The target is the class Ib ribonucleoside-diphosphate reductase assembly flavoprotein NrdI from Treponema pectinovorum.

Target sequence: MKIIYATAHGSTRKFLDKLAVTDALELKDGSEKVSEDFILFTPTTGNGLVPENVKTFLKDNHLHLKAVVGNCSSARHAKTFGFAADSISQEYKVPVLFKYEGEGSQSDVTIMKNLIAAW

Starting nanobody (VHH), numbered sequentially along the chain: QVQLQESGGGLVQPGGSLRLSCAASGRTFGIYTMSWFRQAPGKEREFVATAYWSTGNTFYADSVQGRFTVSRDNAKNTVYLQMNSLKPEDTAVYYCAILRRTSSGEQELYWGQGTQVTVSS

All structures and binding changes are computed predictions, unconfirmed by measurement.

T50V+Y52E — predicted call: better than the starting design. In CDR2, glutamate keeps the tyrosine's hydrogen bond to the backbone of target V96 but gives up its packing there, while position 50 still only grazes target P95. Framework W111 loses a hydrogen bond to target N114. These contacts do not explain the gain. The candidate becomes the baseline.

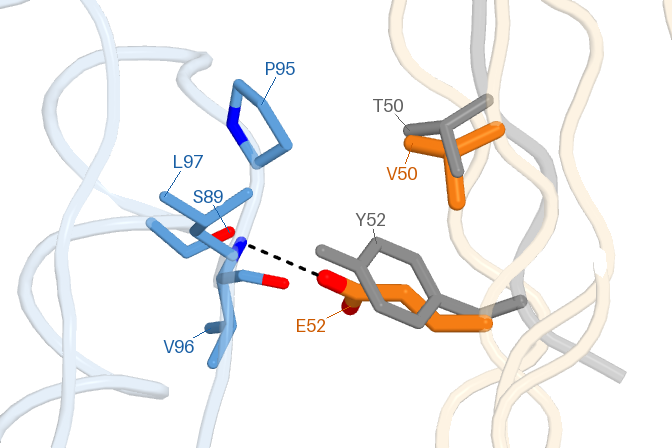
Y52E and T50V, with old side chains gray and new ones orange, beside target S89, P95, V96 and L97 in blue. The close-ups each come from a single predicted structure, whose polar contacts are dashed; a bond that most other predictions lack is treated as absent in the text.

Put simply, F59W+L99G is predicted to make this binder stick much less tightly. In the baseline, CDR2 F59 rests against target K93, V94 and P95, and CDR3 L99 against target F98 and L115. The candidate cannot be placed reliably; added bulk at 59 or lost hydrophobic contact at 99 could be responsible.

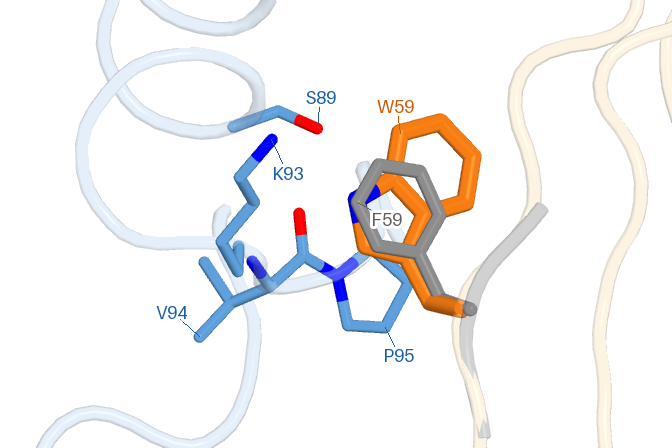
F59W overlaid on the baseline pose, near target K93, V94 and P95.

The modeled complex suggests that F59M+Q107R greatly tightens binding relative to the baseline. The binder shifts, and flexible M59 reaches target I39, K66, A67, P95 and L97, a largely nonpolar patch that a rigid ring may fit poorly. In CDR3, R107 stays against target F98 and trades glutamine's hydrogen bonds for a salt bridge with target D108. Binder Y32, F37 and F47 gain packing on target F98, L115 and A118, respectively. Both replacements are carried forward.

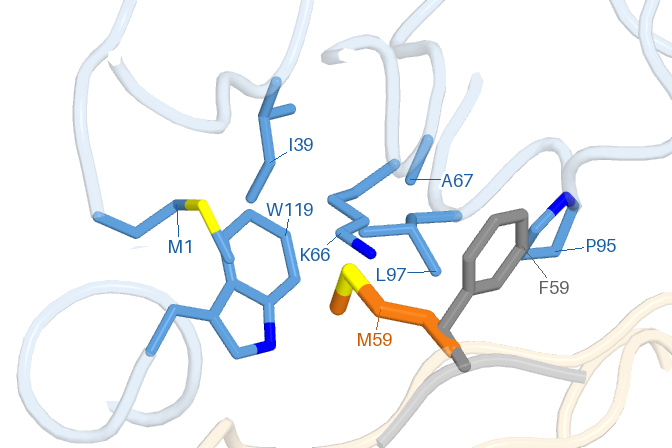
F59M near target I39, K66, A67, P95 and L97, with the old binder overlaid on the new pose.

Once N57T+R107N is introduced, predicted binding is about unchanged. In CDR2, T57 keeps the packing on target K93, V94 and P95 but loses asparagine's hydrogen bonds to target S89 and V94. N107 exchanges the salt bridge for hydrogen bonds to target D108 and the K99 backbone, so positive charge appears dispensable here. The baseline stays.

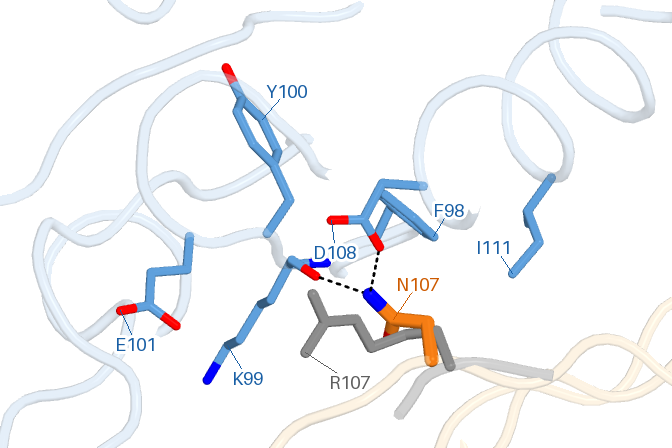
R107N beside target F98, K99 and D108.

There is reason to expect that T33N+M59F+R107Y makes binding much weaker. CDR1 position 33 loses its contact with target L97, F59 returns to target K93, V94 and P95, and Y107 lies on target F98 and K99 without a salt bridge. The binder moves, and the packing gained earlier by its Y32, F37 and F47 disappears.

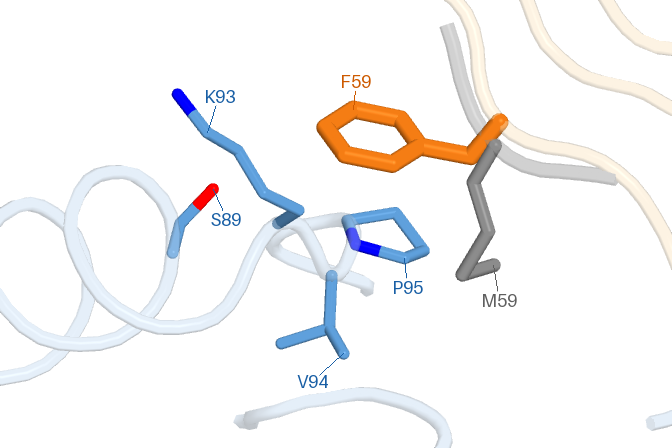
M59F near target K93, V94 and P95, with the old binder overlaid on the new pose.

E52Y+M59F+L99I — predicted call: far worse. Tyrosine lacks the hydrogen bond that E52 makes to target S89 in the current baseline, whereas I99 still meets target F98. F59 again abandons methionine's patch, and the shifted binder sheds the same supporting contacts as the previous candidate. This recurrence suggests a role for M59F without isolating it.

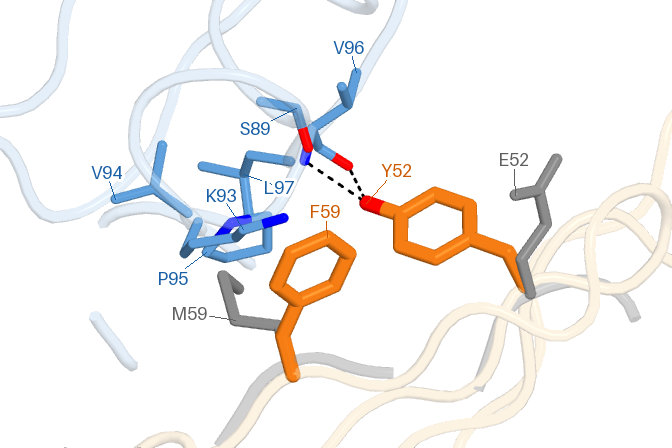
M59F and E52Y near target S89 and K93 to L97, with the old binder overlaid on the new pose.

Put simply, E52D+E108L is predicted to leave this binder sticking about as before. The shorter D52 keeps contact with target P95 and the hydrogen bond to the V96 backbone. It loses the bond to target S89 but also avoids the like charge of target D86, effects that may offset each other. CDR3 position 108 only brushes target I111 either way. Neither replacement is kept.

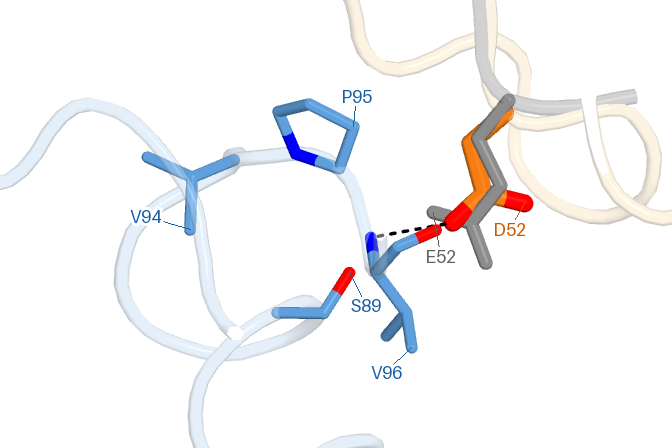
E52D beside target S89, P95 and V96.

The modeling suggests that E52L+N57W greatly loosens binding relative to the baseline. No dependable pose emerges. Binder E52 and N57 hydrogen-bond to target S89 and the backbone at V94 and V96, polar groups that hydrophobic replacements would plausibly leave unsatisfied.

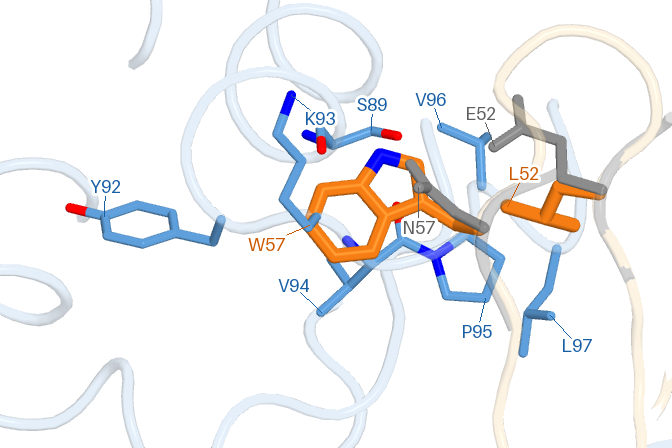
N57W and E52L overlaid on the baseline pose, near target S89 and K93 to L97.

Once R107K+E108D+L109W is introduced, the nanobody becomes a weaker binder in the model. K107 preserves the salt bridge, and binder D108 makes no lasting contact. In CDR3, W109 adds target N114 to leucine's contacts with target I111 and L115, but framework F37 and F47 lose their packing on target A118. The larger ring may hold the framework off this helix.

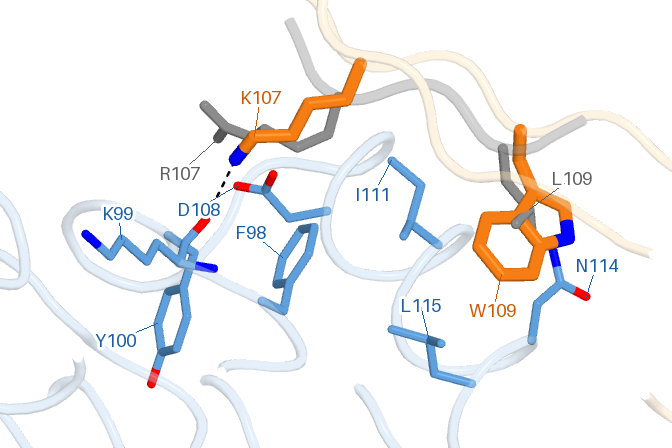
R107K and L109W beside target F98, D108, I111, N114 and L115.

There is reason to expect that Y32K+N57W+R107Y makes binding much weaker. The replacements remove a CDR1 ring lying on target F98, the hydrogen-bonding amide at 57 and the charge paired with target D108. The candidate's placement is too uncertain to show which loss matters.

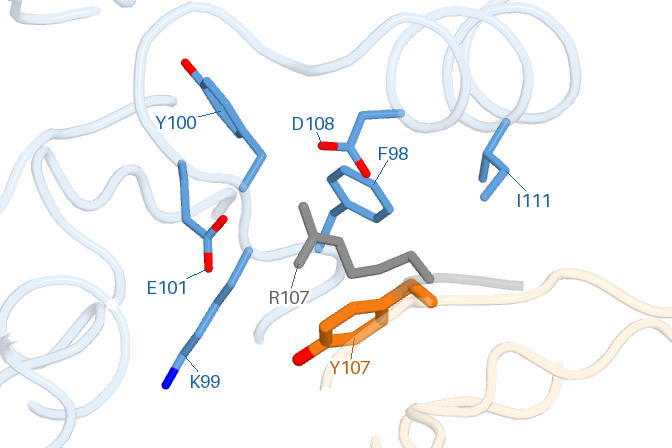
R107Y overlaid on the baseline pose, near target F98, K99 and D108.

Y32N+E52F — predicted call: far worse. The model settles on no clear arrangement. Asparagine offers target F98 less surface than tyrosine does, and phenylalanine cannot reproduce glutamate's hydrogen bonds to target S89 and V96; either could contribute.

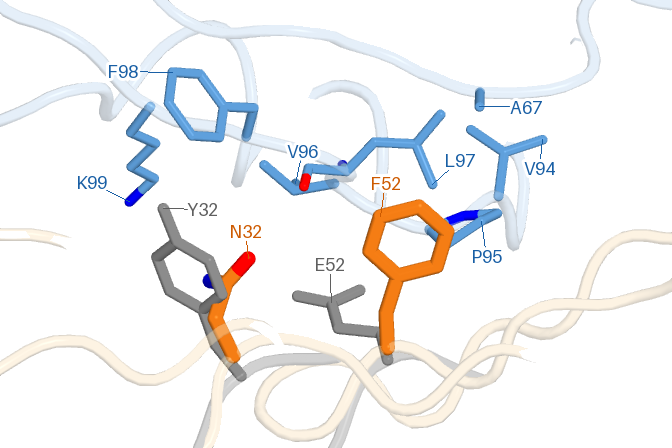
E52F and Y32N overlaid on the baseline pose, near target V94 to K99.

Put simply, Y32E+L99I+E106S is predicted to make this binder stick more tightly. I99 keeps target F98 and also reaches target L115, while binder L109 gains contact with target N114. Improved packing may outweigh the loss of position 32's contact with target F98 and of the binder's R107 salt bridge. CDR3 position 106 has no persistent contact before or after. All three replacements enter the baseline.

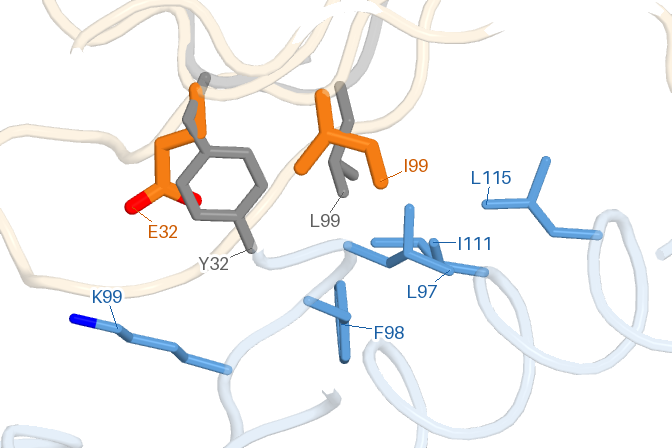
L99I and Y32E beside target F98, I111 and L115.

The modeled complex suggests that N57L+M59F+R107N loosens binding relative to this baseline. L57 gives up asparagine's hydrogen bonds and packing for a contact with target Q90, F59 leaves target K66, A67 and L97, and binder E52 loses its bond to target S89. N107 gains hydrogen bonds and was tolerated earlier, so the CDR2 replacements are the likelier cause.

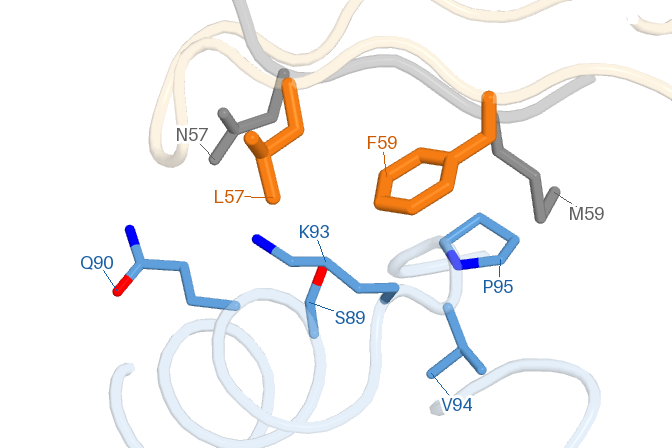
M59F and N57L near target S89, Q90 and K93 to P95, with the old binder overlaid on the new pose.

Once E52Y+N57L+R107S is introduced, the nanobody is predicted to be a far weaker binder. Y52 merely rests on target V96 and L57 skims target S89, with no hydrogen bonds left at either position. Binder S107 does bond to target D108, but the pose changes, and binder T33 and F37 lose their packing on target L97 and L115.

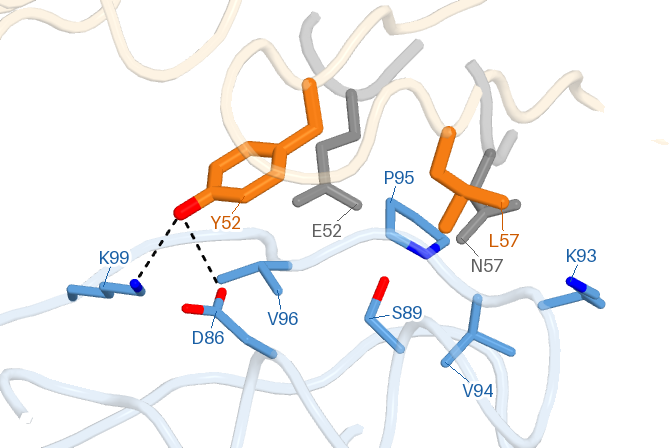
E52Y and N57L beside target D86, S89 and K93 to V96.

There is reason to expect that E52L+L109T makes binding much weaker. No reliable complex is obtained. Leucine cannot supply glutamate's side-chain hydrogen bonds, and the small, polar threonine probably covers target I111 and L115 less well than leucine.

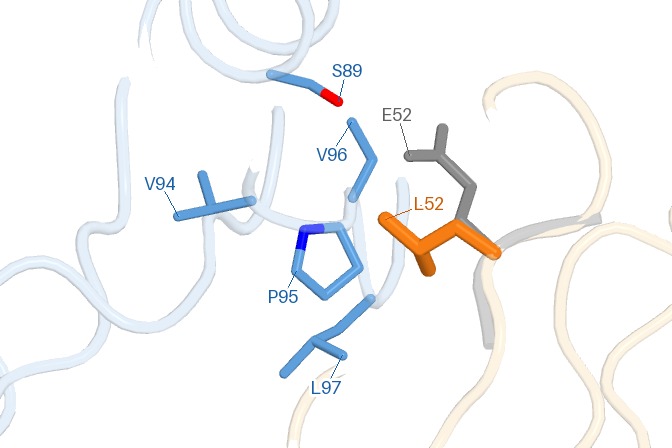
E52L overlaid on the baseline pose, near target S89, P95 and V96.

E52Y+T55V+N57Y — predicted call: far worse. CDR2 T55 hardly meets target S89, so the loss more plausibly comes from putting rings in place of both hydrogen-bonding residues, E52 and N57. The new contacts cannot be assigned with confidence.

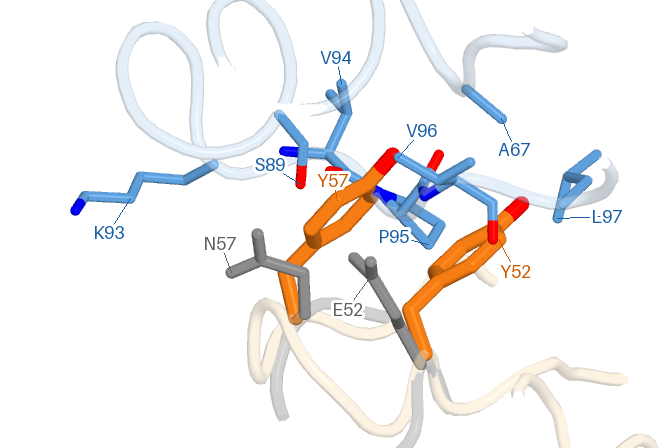
N57Y and E52Y overlaid on the baseline pose, near target S89 and K93 to L97.

Put simply, E52W+N57W is predicted to make this binder stick far less tightly. The binding arrangement is unresolved. Both original side chains lie against target P95 and bond to target S89, so a pair of indoles would probably crowd the site and disrupt its polar contacts.

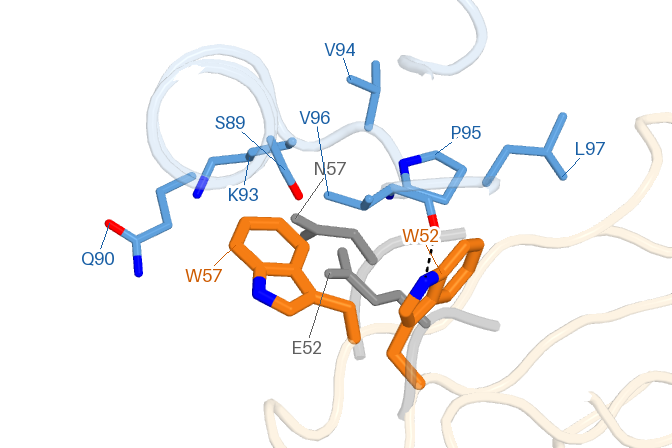
N57W and E52W beside target S89, Q90 and K93 to L97.

The modeled complex suggests that E52G+L109F greatly loosens binding relative to the baseline. G52 loses glutamate's hydrogen bonds and scarcely reaches target P95 and V96. F109 keeps target I111 and L115 but not N114, and binder R45 and I99 also lose contacts with that helix. New contacts from binder W53 to target V96 and K99 apparently do not compensate.

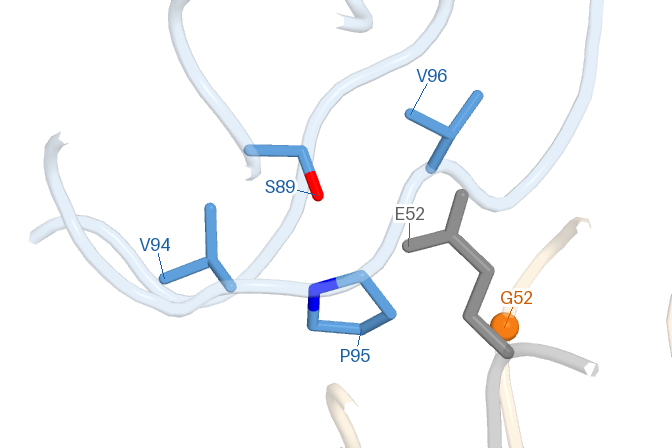
E52G beside target S89, P95 and V96.

Once E52D+N57Y+E108Q is introduced, the binder is expected to be neither appreciably tighter nor weaker. D52 retains the bond to the target V96 backbone, Y57 lies against target S89, K93, V94 and P95 without hydrogen bonds, and Q108 remains peripheral. A ring at 57 can thus be accommodated, perhaps provided that position 52 keeps a small acidic side chain. The baseline stays.

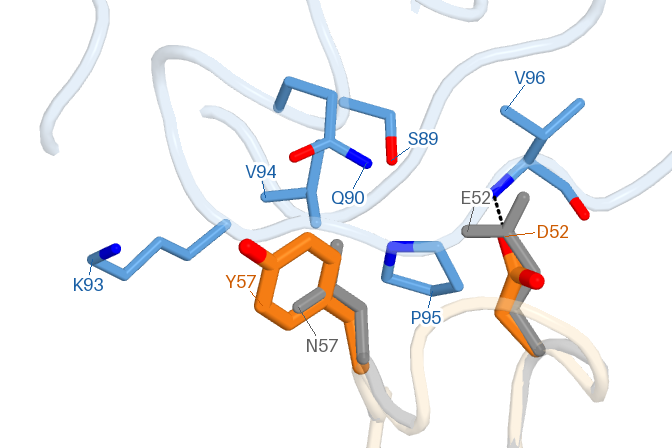
N57Y and E52D beside target S89 and K93 to V96.

The best design overall carries Y32E+T50V+Y52E+F59M+L99I+E106S+Q107R. Its interface is modeled with confidence, and it is predicted to bind far more tightly than the start.

Final sequence: QVQLQESGGGLVQPGGSLRLSCAASGRTFGIETMSWFRQAPGKEREFVAVAEWSTGNTMYADSVQGRFTVSRDNAKNTVYLQMNSLKPEDTAVYYCAIIRRTSSGSRELYWGQGTQVTVSS

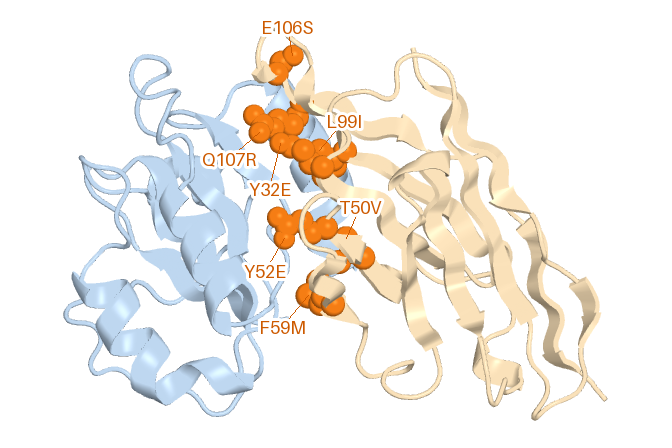
The final complex, with the target pale blue, the binder pale orange and side chains that differ from the start as orange spheres.

The predictions favor a binder whose CDR2 combines hydrogen bonding with packing along target S89 and K93 to L97. At binder position 52 they favor glutamate or aspartate, bonded to the target V96 backbone. At 59 they favor flexible methionine, reaching target K66, A67, P95 and L97. Asparagine suits 57, although threonine and tyrosine, which preserve its packing, are tolerated in the combinations tried.

In CDR3 the predictions favor aliphatic side chains: isoleucine or leucine at 99 against target F98, and leucine at 109 against target I111, N114 and L115, with framework F37 and F47 seated on target A118. Binder position 107 lies on target F98 and appears not to need a salt bridge, while binder 106 and 108 contribute little direct contact.

Because every candidate combines replacements, preferences at single positions remain inferences. With that limit, the predictions favor avoiding aromatics, leucine or glycine at 52, leucine or tryptophan at 57, aromatics at 59, glycine at 99, and aromatics or threonine at 109.